# Side-chain edits to a minibinder against a Dabb family protein

The target, a Dabb family protein from Chitinophagaceae: MTHFSRRKFLGTASLATLATTAFGCISTNSRNTLQQPKQKLMHQVYYWLKNPDSEDDKQKLIKGLHELVTVKQIKYSHIGVPQVFKADDPLKNYHISLLMIFDEPSGIDEYHKDDIHQKFVKDCGGLWSKTIKFDALAV

The starting minibinder, of 63 residues: GPANAQLILNPDNPPMTDEEYEMLFQFFLARGMTEEEAEEVLRQAREDWEDKRRNGEEPPYNV

The site centres on the target strand running from Ser129 to Asp135, where Lys130 and Lys133 lie among the hydrophobic Ile132 and Phe134. Around it are the target's Tyr46 and Trp48, loop residues Lys50, Pro90, Leu91 and Trp128, and helical residues between Tyr111 and Gly126.

All structures and changes in binding described here come from computation, not experiment. Each round edits the working design, meaning the best binder so far, and is judged against it.

## Round 1

Ala5→Ser in the binder's strand and Asn62→Gln in its tail give a predicted loss. Neither this variant nor the starting design can be placed reliably on the target, so contacts offer no explanation.

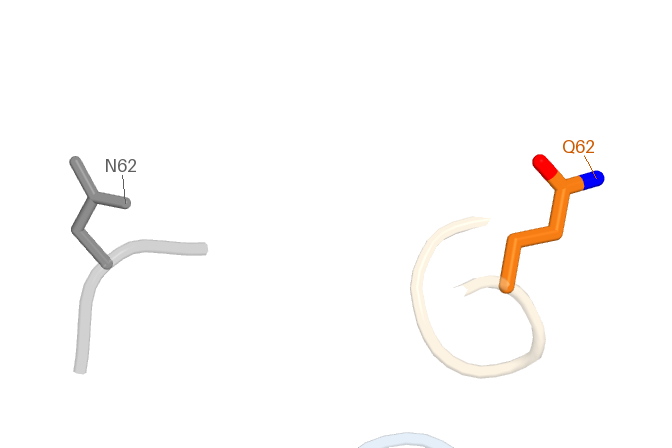
Asn62→Gln, with the old binder overlaid on the new pose and no target residue near enough to draw; close-ups show old side chains gray, new ones orange and target residues blue. Here and below, any dashes link polar atoms that lie close in one sampled model; the text follows the consensus of the predictions, so the two can differ.

## Round 2

The loop edits Asp12→Ser and Tyr61→His make binding less likely, by the model. There is still no dependable pose to interpret, and the starting design stays.

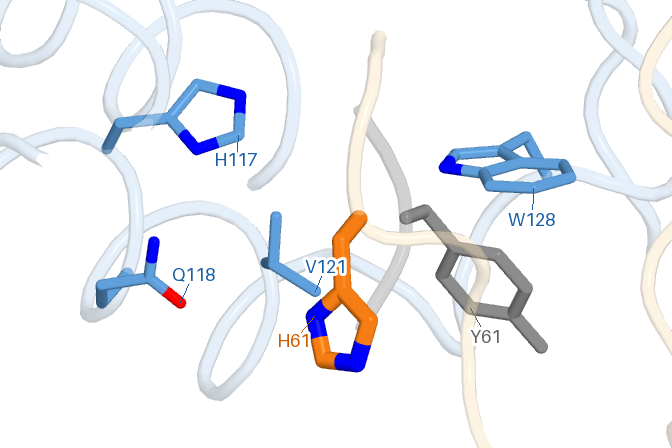
Tyr61→His beside target His117, Gln118, Val121 and Trp128.

## Round 3

Ile8→Thr and Asn13→Glu bring a large predicted gain, and both enter the working design. The binder now has a defined pose: Thr8, in its strand, pairs backbone to backbone with target Thr131, while Glu13, in the following loop, rests against target Lys50 and Ser129. Threonine suits an exposed strand and glutamate complements lysine, so either edit could be responsible.

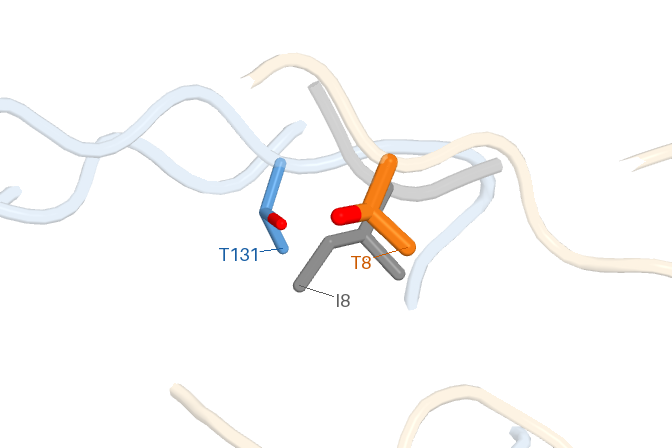
Ile8→Thr beside target Thr131.

## Round 4

Glu13→Asp and Pro59→Leu, both in loops, produce a large predicted loss. The shorter Asp13 forms a salt bridge with target Lys50 but gives up glutamate's packing, and Leu59 loses proline's contact with target Gly125. Binder Glu20 also loses its salt bridge to target Lys130. The new charge pair apparently cannot compensate.

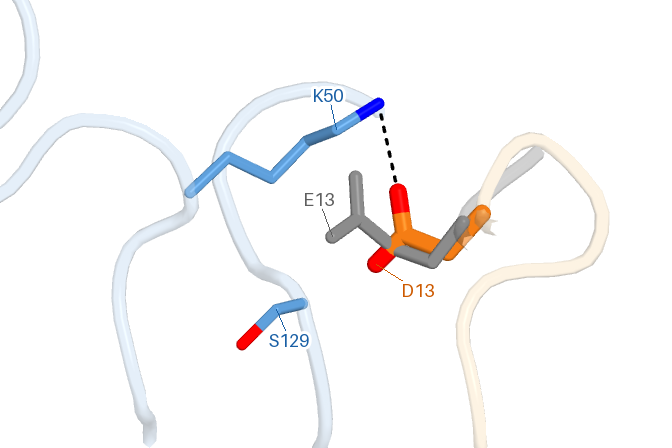
Glu13→Asp with target Lys50 and Ser129.

## Round 5

With Gln6→Trp in the strand and Arg31→Met in the first helix, the model finds binding far less likely. Trp6 keeps the backbone pairing with target Lys133 but lacks glutamine's additional hydrogen bond. Met31 adds packing against target Leu91, yet the binder's Glu20 bridge disappears. Lost polar contacts may outweigh the added hydrophobic surface.

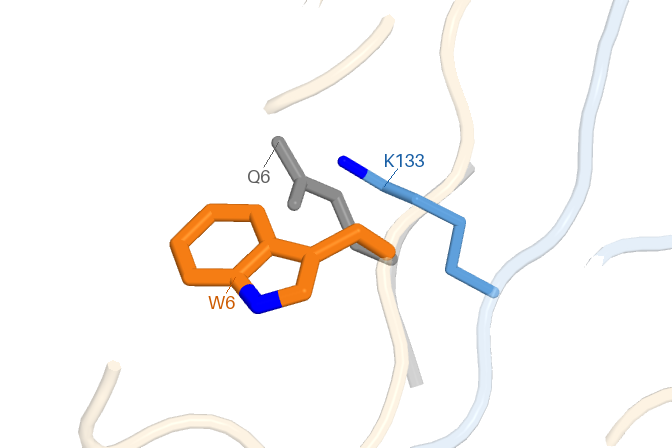
Gln6→Trp next to target Lys133.

## Round 6

Glu20→Asp and Asn62→Leu lead to a large predicted loss. Leu62 preserves the tail's contacts with target His112 and Lys133, whereas Asp20, a methylene shorter than glutamate, no longer reaches from the first helix to target Lys130. The broken salt bridge is the likelier cause, although the edits are not separated.

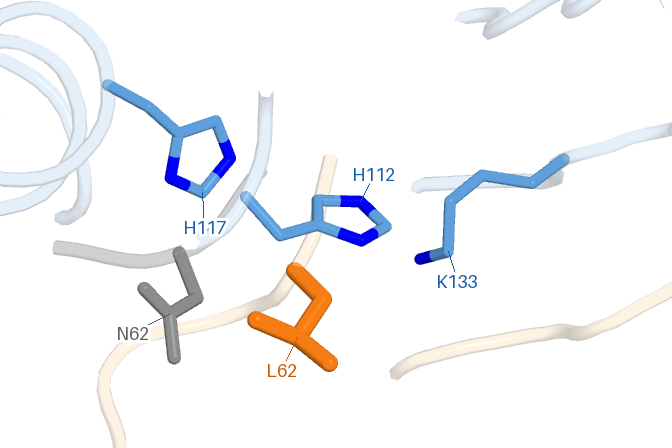
Asn62→Leu among target His112, His117 and Lys133.

## Round 7

Arg31→Lys and Asp51→Arg yield a predicted gain and are carried forward. Lys31 still lies against target Phe134 and adds a hydrogen bond to target Tyr46, suggesting that its compact amine fits better than a guanidinium. Position 51, in the binder's second helix, has no lasting target contact before or after, though it could act indirectly.

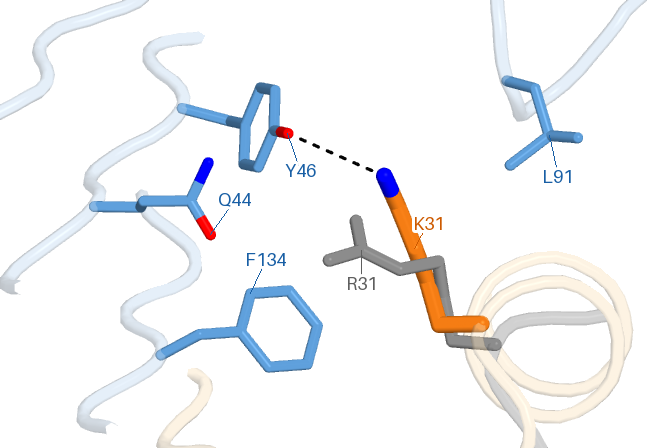
Arg31→Lys with target Gln44, Tyr46, Leu91 and Phe134.

## Round 8

Met23→Val in the first helix and Asn62→His leave the design far less likely to bind, by the model. Val23 still meets target Pro90, and His62 adds packing against target Lys133. The cost may lie elsewhere: binder Gln6 loses a hydrogen bond to target Lys133, Glu13 its packing against target Lys50, and Glu20 its salt bridge.

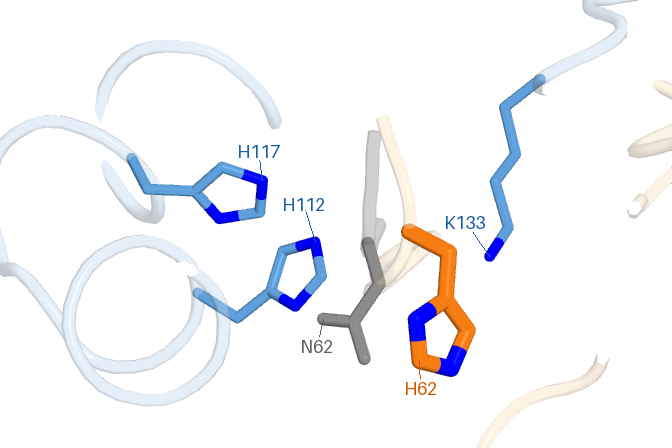
Asn62→His among target His112, His117 and Lys133.

## Round 9

Ala3→Ser and Glu20→Arg cause a large predicted loss, and the pose becomes uncertain. Previously, Ala3 near the binder's N-terminus touched target Phe134, and Glu20 paired with target Lys130. Arginine would bring a positive charge toward that lysine, making repulsion a plausible contributor.

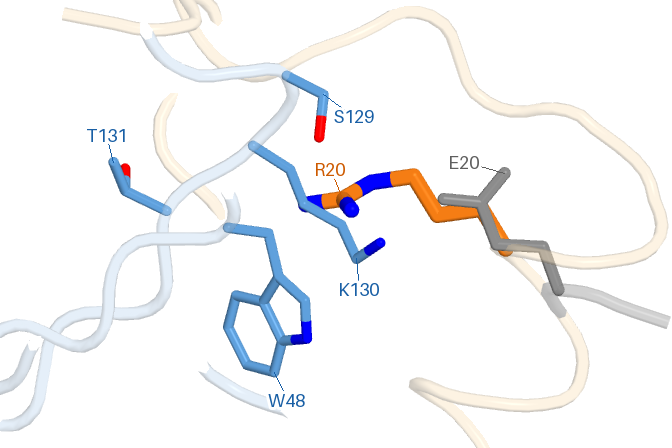
Glu20→Arg, with the variant overlaid on the earlier pose, near target Trp48, Ser129, Lys130 and Thr131.

## Round 10

For Glu13→Ser and Asn62→Asp, the prediction is a large loss. The small Ser13 only grazes target Lys50 and Ser129, where glutamate packed, and the binder's Glu20 bridge is lost. Asp62 gains a hydrogen bond to target His112 and a salt bridge to target Lys133, but the like charge of target Asp135 nearby may offset them.

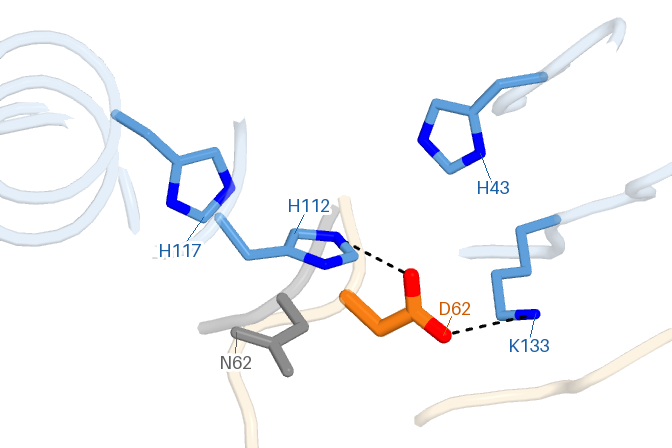
Asn62→Asp with target His43, His112, His117 and Lys133.

## Round 11

The tail edits Tyr61→Arg and Val63→Ala give a predicted loss. Their backbone hydrogen bonds survive, but position 61 stops packing against target Val121, and position 63 against target Trp128. Binder Gln6 also loosens its contact with target Lys133. The tail seems to need hydrophobic bulk as well as backbone bonding.

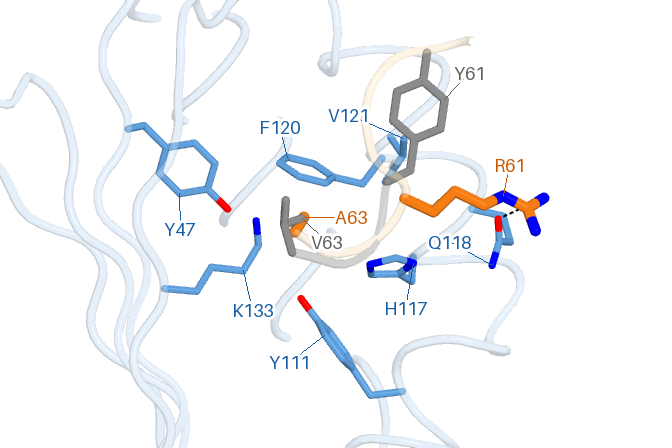
Val63→Ala and Tyr61→Arg with target Tyr47, Tyr111, His117, Gln118, Phe120, Val121 and Lys133.

## Round 12

After Leu9→Asn in the strand and Leu24→Lys in the first helix, binding is far less likely, by the model, and no reliable pose remains. Both leucines lay against target Lys130. Asparagine offers less nonpolar surface to that lysine's aliphatic stem, and Lys24 could repel its amine.

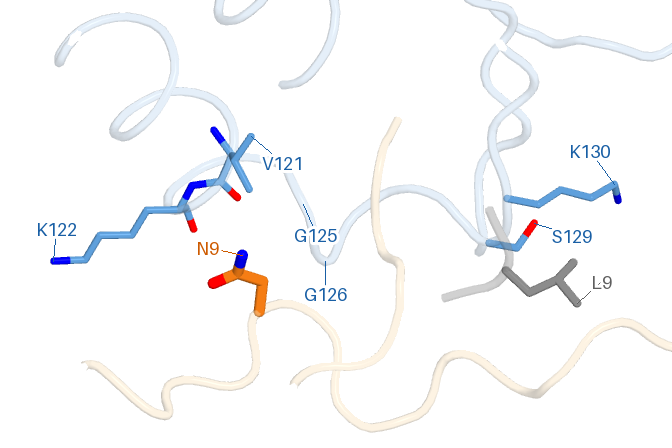
Leu9→Asn, with the variant overlaid on the earlier pose, near target Val121, Lys122, Gly125, Gly126, Ser129 and Lys130.

## Round 13

Asn4→Arg and Phe27→Ile result in a large predicted loss. Arg4 maintains strand pairing with target Asp135. On the first helix, Phe27 spanned target Tyr46, Trp48, Pro90, Leu91, Ile132 and Phe134; isoleucine misses Tyr46 and Phe134, probably underfilling this hydrophobic patch. The binder's Glu20 bridge and Lys31 hydrogen bond go too.

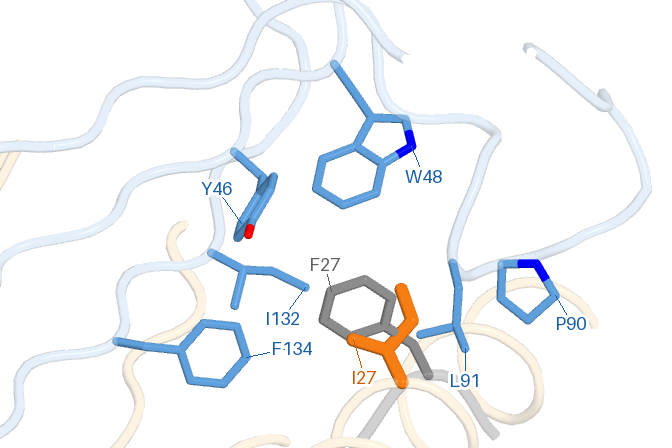
Phe27→Ile amid target Tyr46, Trp48, Pro90, Leu91, Ile132 and Phe134.

## Round 14

Ala30→Thr and Lys31→Arg, neighbours in the first helix, make binding less likely, by the model. Thr30 touches target Leu91 as alanine did, but Arg31 forfeits the hydrogen bond to target Tyr46, consistent with the preference for lysine inferred in round 7. The binder's Glu20 bridge and Phe27's contact with target Trp48 also lapse.

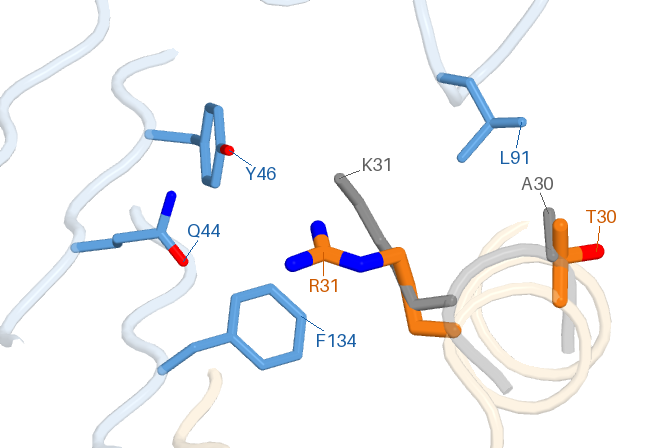
Lys31→Arg and Ala30→Thr with target Gln44, Tyr46, Leu91 and Phe134.

## Round 15

Leu24→Asp and Tyr61→Met produce a predicted gain, and both join the working design. Asp24 keeps leucine's packing against target Lys130 and takes over the salt bridge from binder Glu20, so that lysine apparently accepts an acid from either helical turn. Met61 settles against target Trp128, replacing tyrosine's contacts with target His117 and Val121. A hydrogen bond to target Lys133 also passes from binder Gln6 to Thr8. Neither edit can be credited alone.

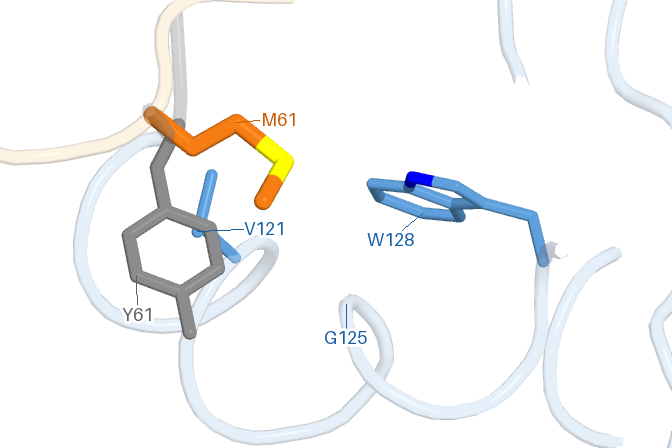
Tyr61→Met beside target Val121, Gly125 and Trp128.

## Round 16

Asp12→Phe and Phe27→Met bring a large predicted loss. Phe12 cannot replace aspartate's salt bridge to target Lys50. Met27 covers much of the hydrophobic patch, gaining target Trp48 but losing Leu91, while binder Thr8, Asn10 and Lys31 shed hydrogen bonds. Both the missing charge and the missing rigid ring may matter.

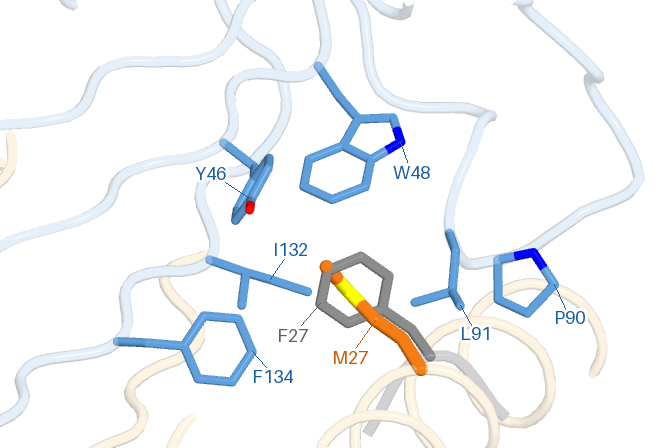
Phe27→Met amid target Tyr46, Trp48, Pro90, Leu91, Ile132 and Phe134.

## Round 17

Gln6→Lys and Pro60→Asn leave predicted binding essentially unchanged and are not kept. Lys6 preserves the backbone pairing and packing with target Lys133, and Pro60 in the tail had only brushed target Gln118. Position 6 may tolerate this edit because glutamine's additional hydrogen bond is already gone.

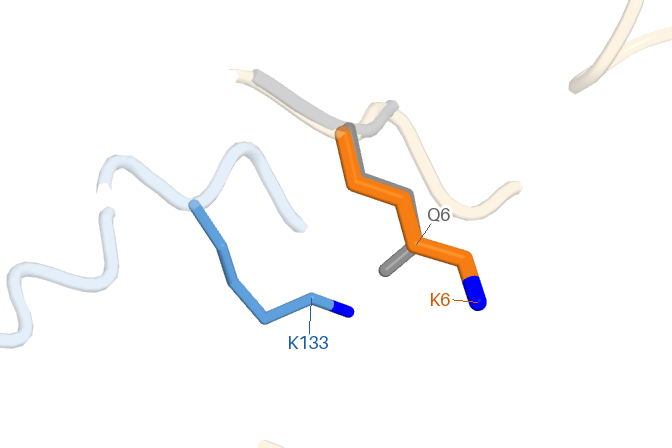
Gln6→Lys next to target Lys133.

## Round 18

With Leu9→His and Asp12→Gln, the design is less likely to bind, by the model. His9 only skims target Lys130, and Gln12 reduces the salt bridge with target Lys50 to a hydrogen bond. Binder Thr8, Met61 and Asn62 also lose contacts. Poorer engagement of these lysines plausibly contributes.

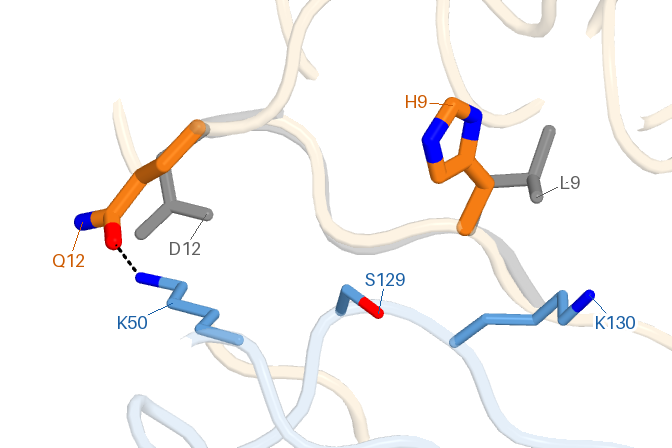
Leu9→His and Asp12→Gln with target Lys50, Ser129 and Lys130.

## The final design and what the target favors

The best design overall comes from round 15: GPANAQLTLNPDEPPMTDEEYEMDFQFFLAKGMTEEEAEEVLRQAREDWERKRRNGEEPPMNV

It carries Ile8→Thr, Asn13→Glu, Leu24→Asp, Arg31→Lys, Asp51→Arg and Tyr61→Met. By the model, it is far more likely to bind than the starting design, and its interface is confidently placed.

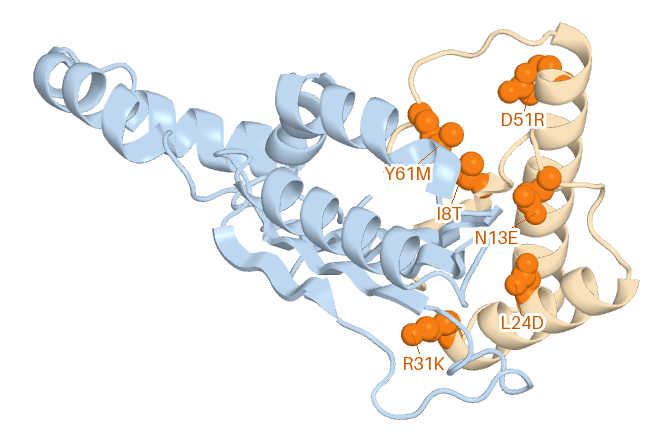
The final complex, with the target pale blue, the binder pale orange and side chains that differ from the start as orange spheres.

The predictions favor a binder strand whose positions 4, 6 and 8 pair through the backbone with target Asp135, Lys133 and Thr131, with threonine at 8 and Asn10 extending the pairing to target Ser129. They also favor acids facing the target's lysines: binder Asp12 and Glu13 at Lys50, and Asp24 or Glu20 at Lys130, supported by the binder's nonpolar Leu9.

On the binder's first helix, the preferred residues are an aromatic Phe27, filling the patch around target Pro90, Leu91, Ile132 and Phe134, and Lys31, bonding to target Tyr46. The tail does best with hydrophobic Met61 and Val63 against target Trp128, and asparagine retained at 62.

Because edits came in pairs, these individual preferences remain inferences. With that caution, the predictions argue against positive charges facing target Lys130, shortened acids at binder positions 13 and 20, a neutral residue at 12, polar residues at 9, and smaller side chains at 27 and 63.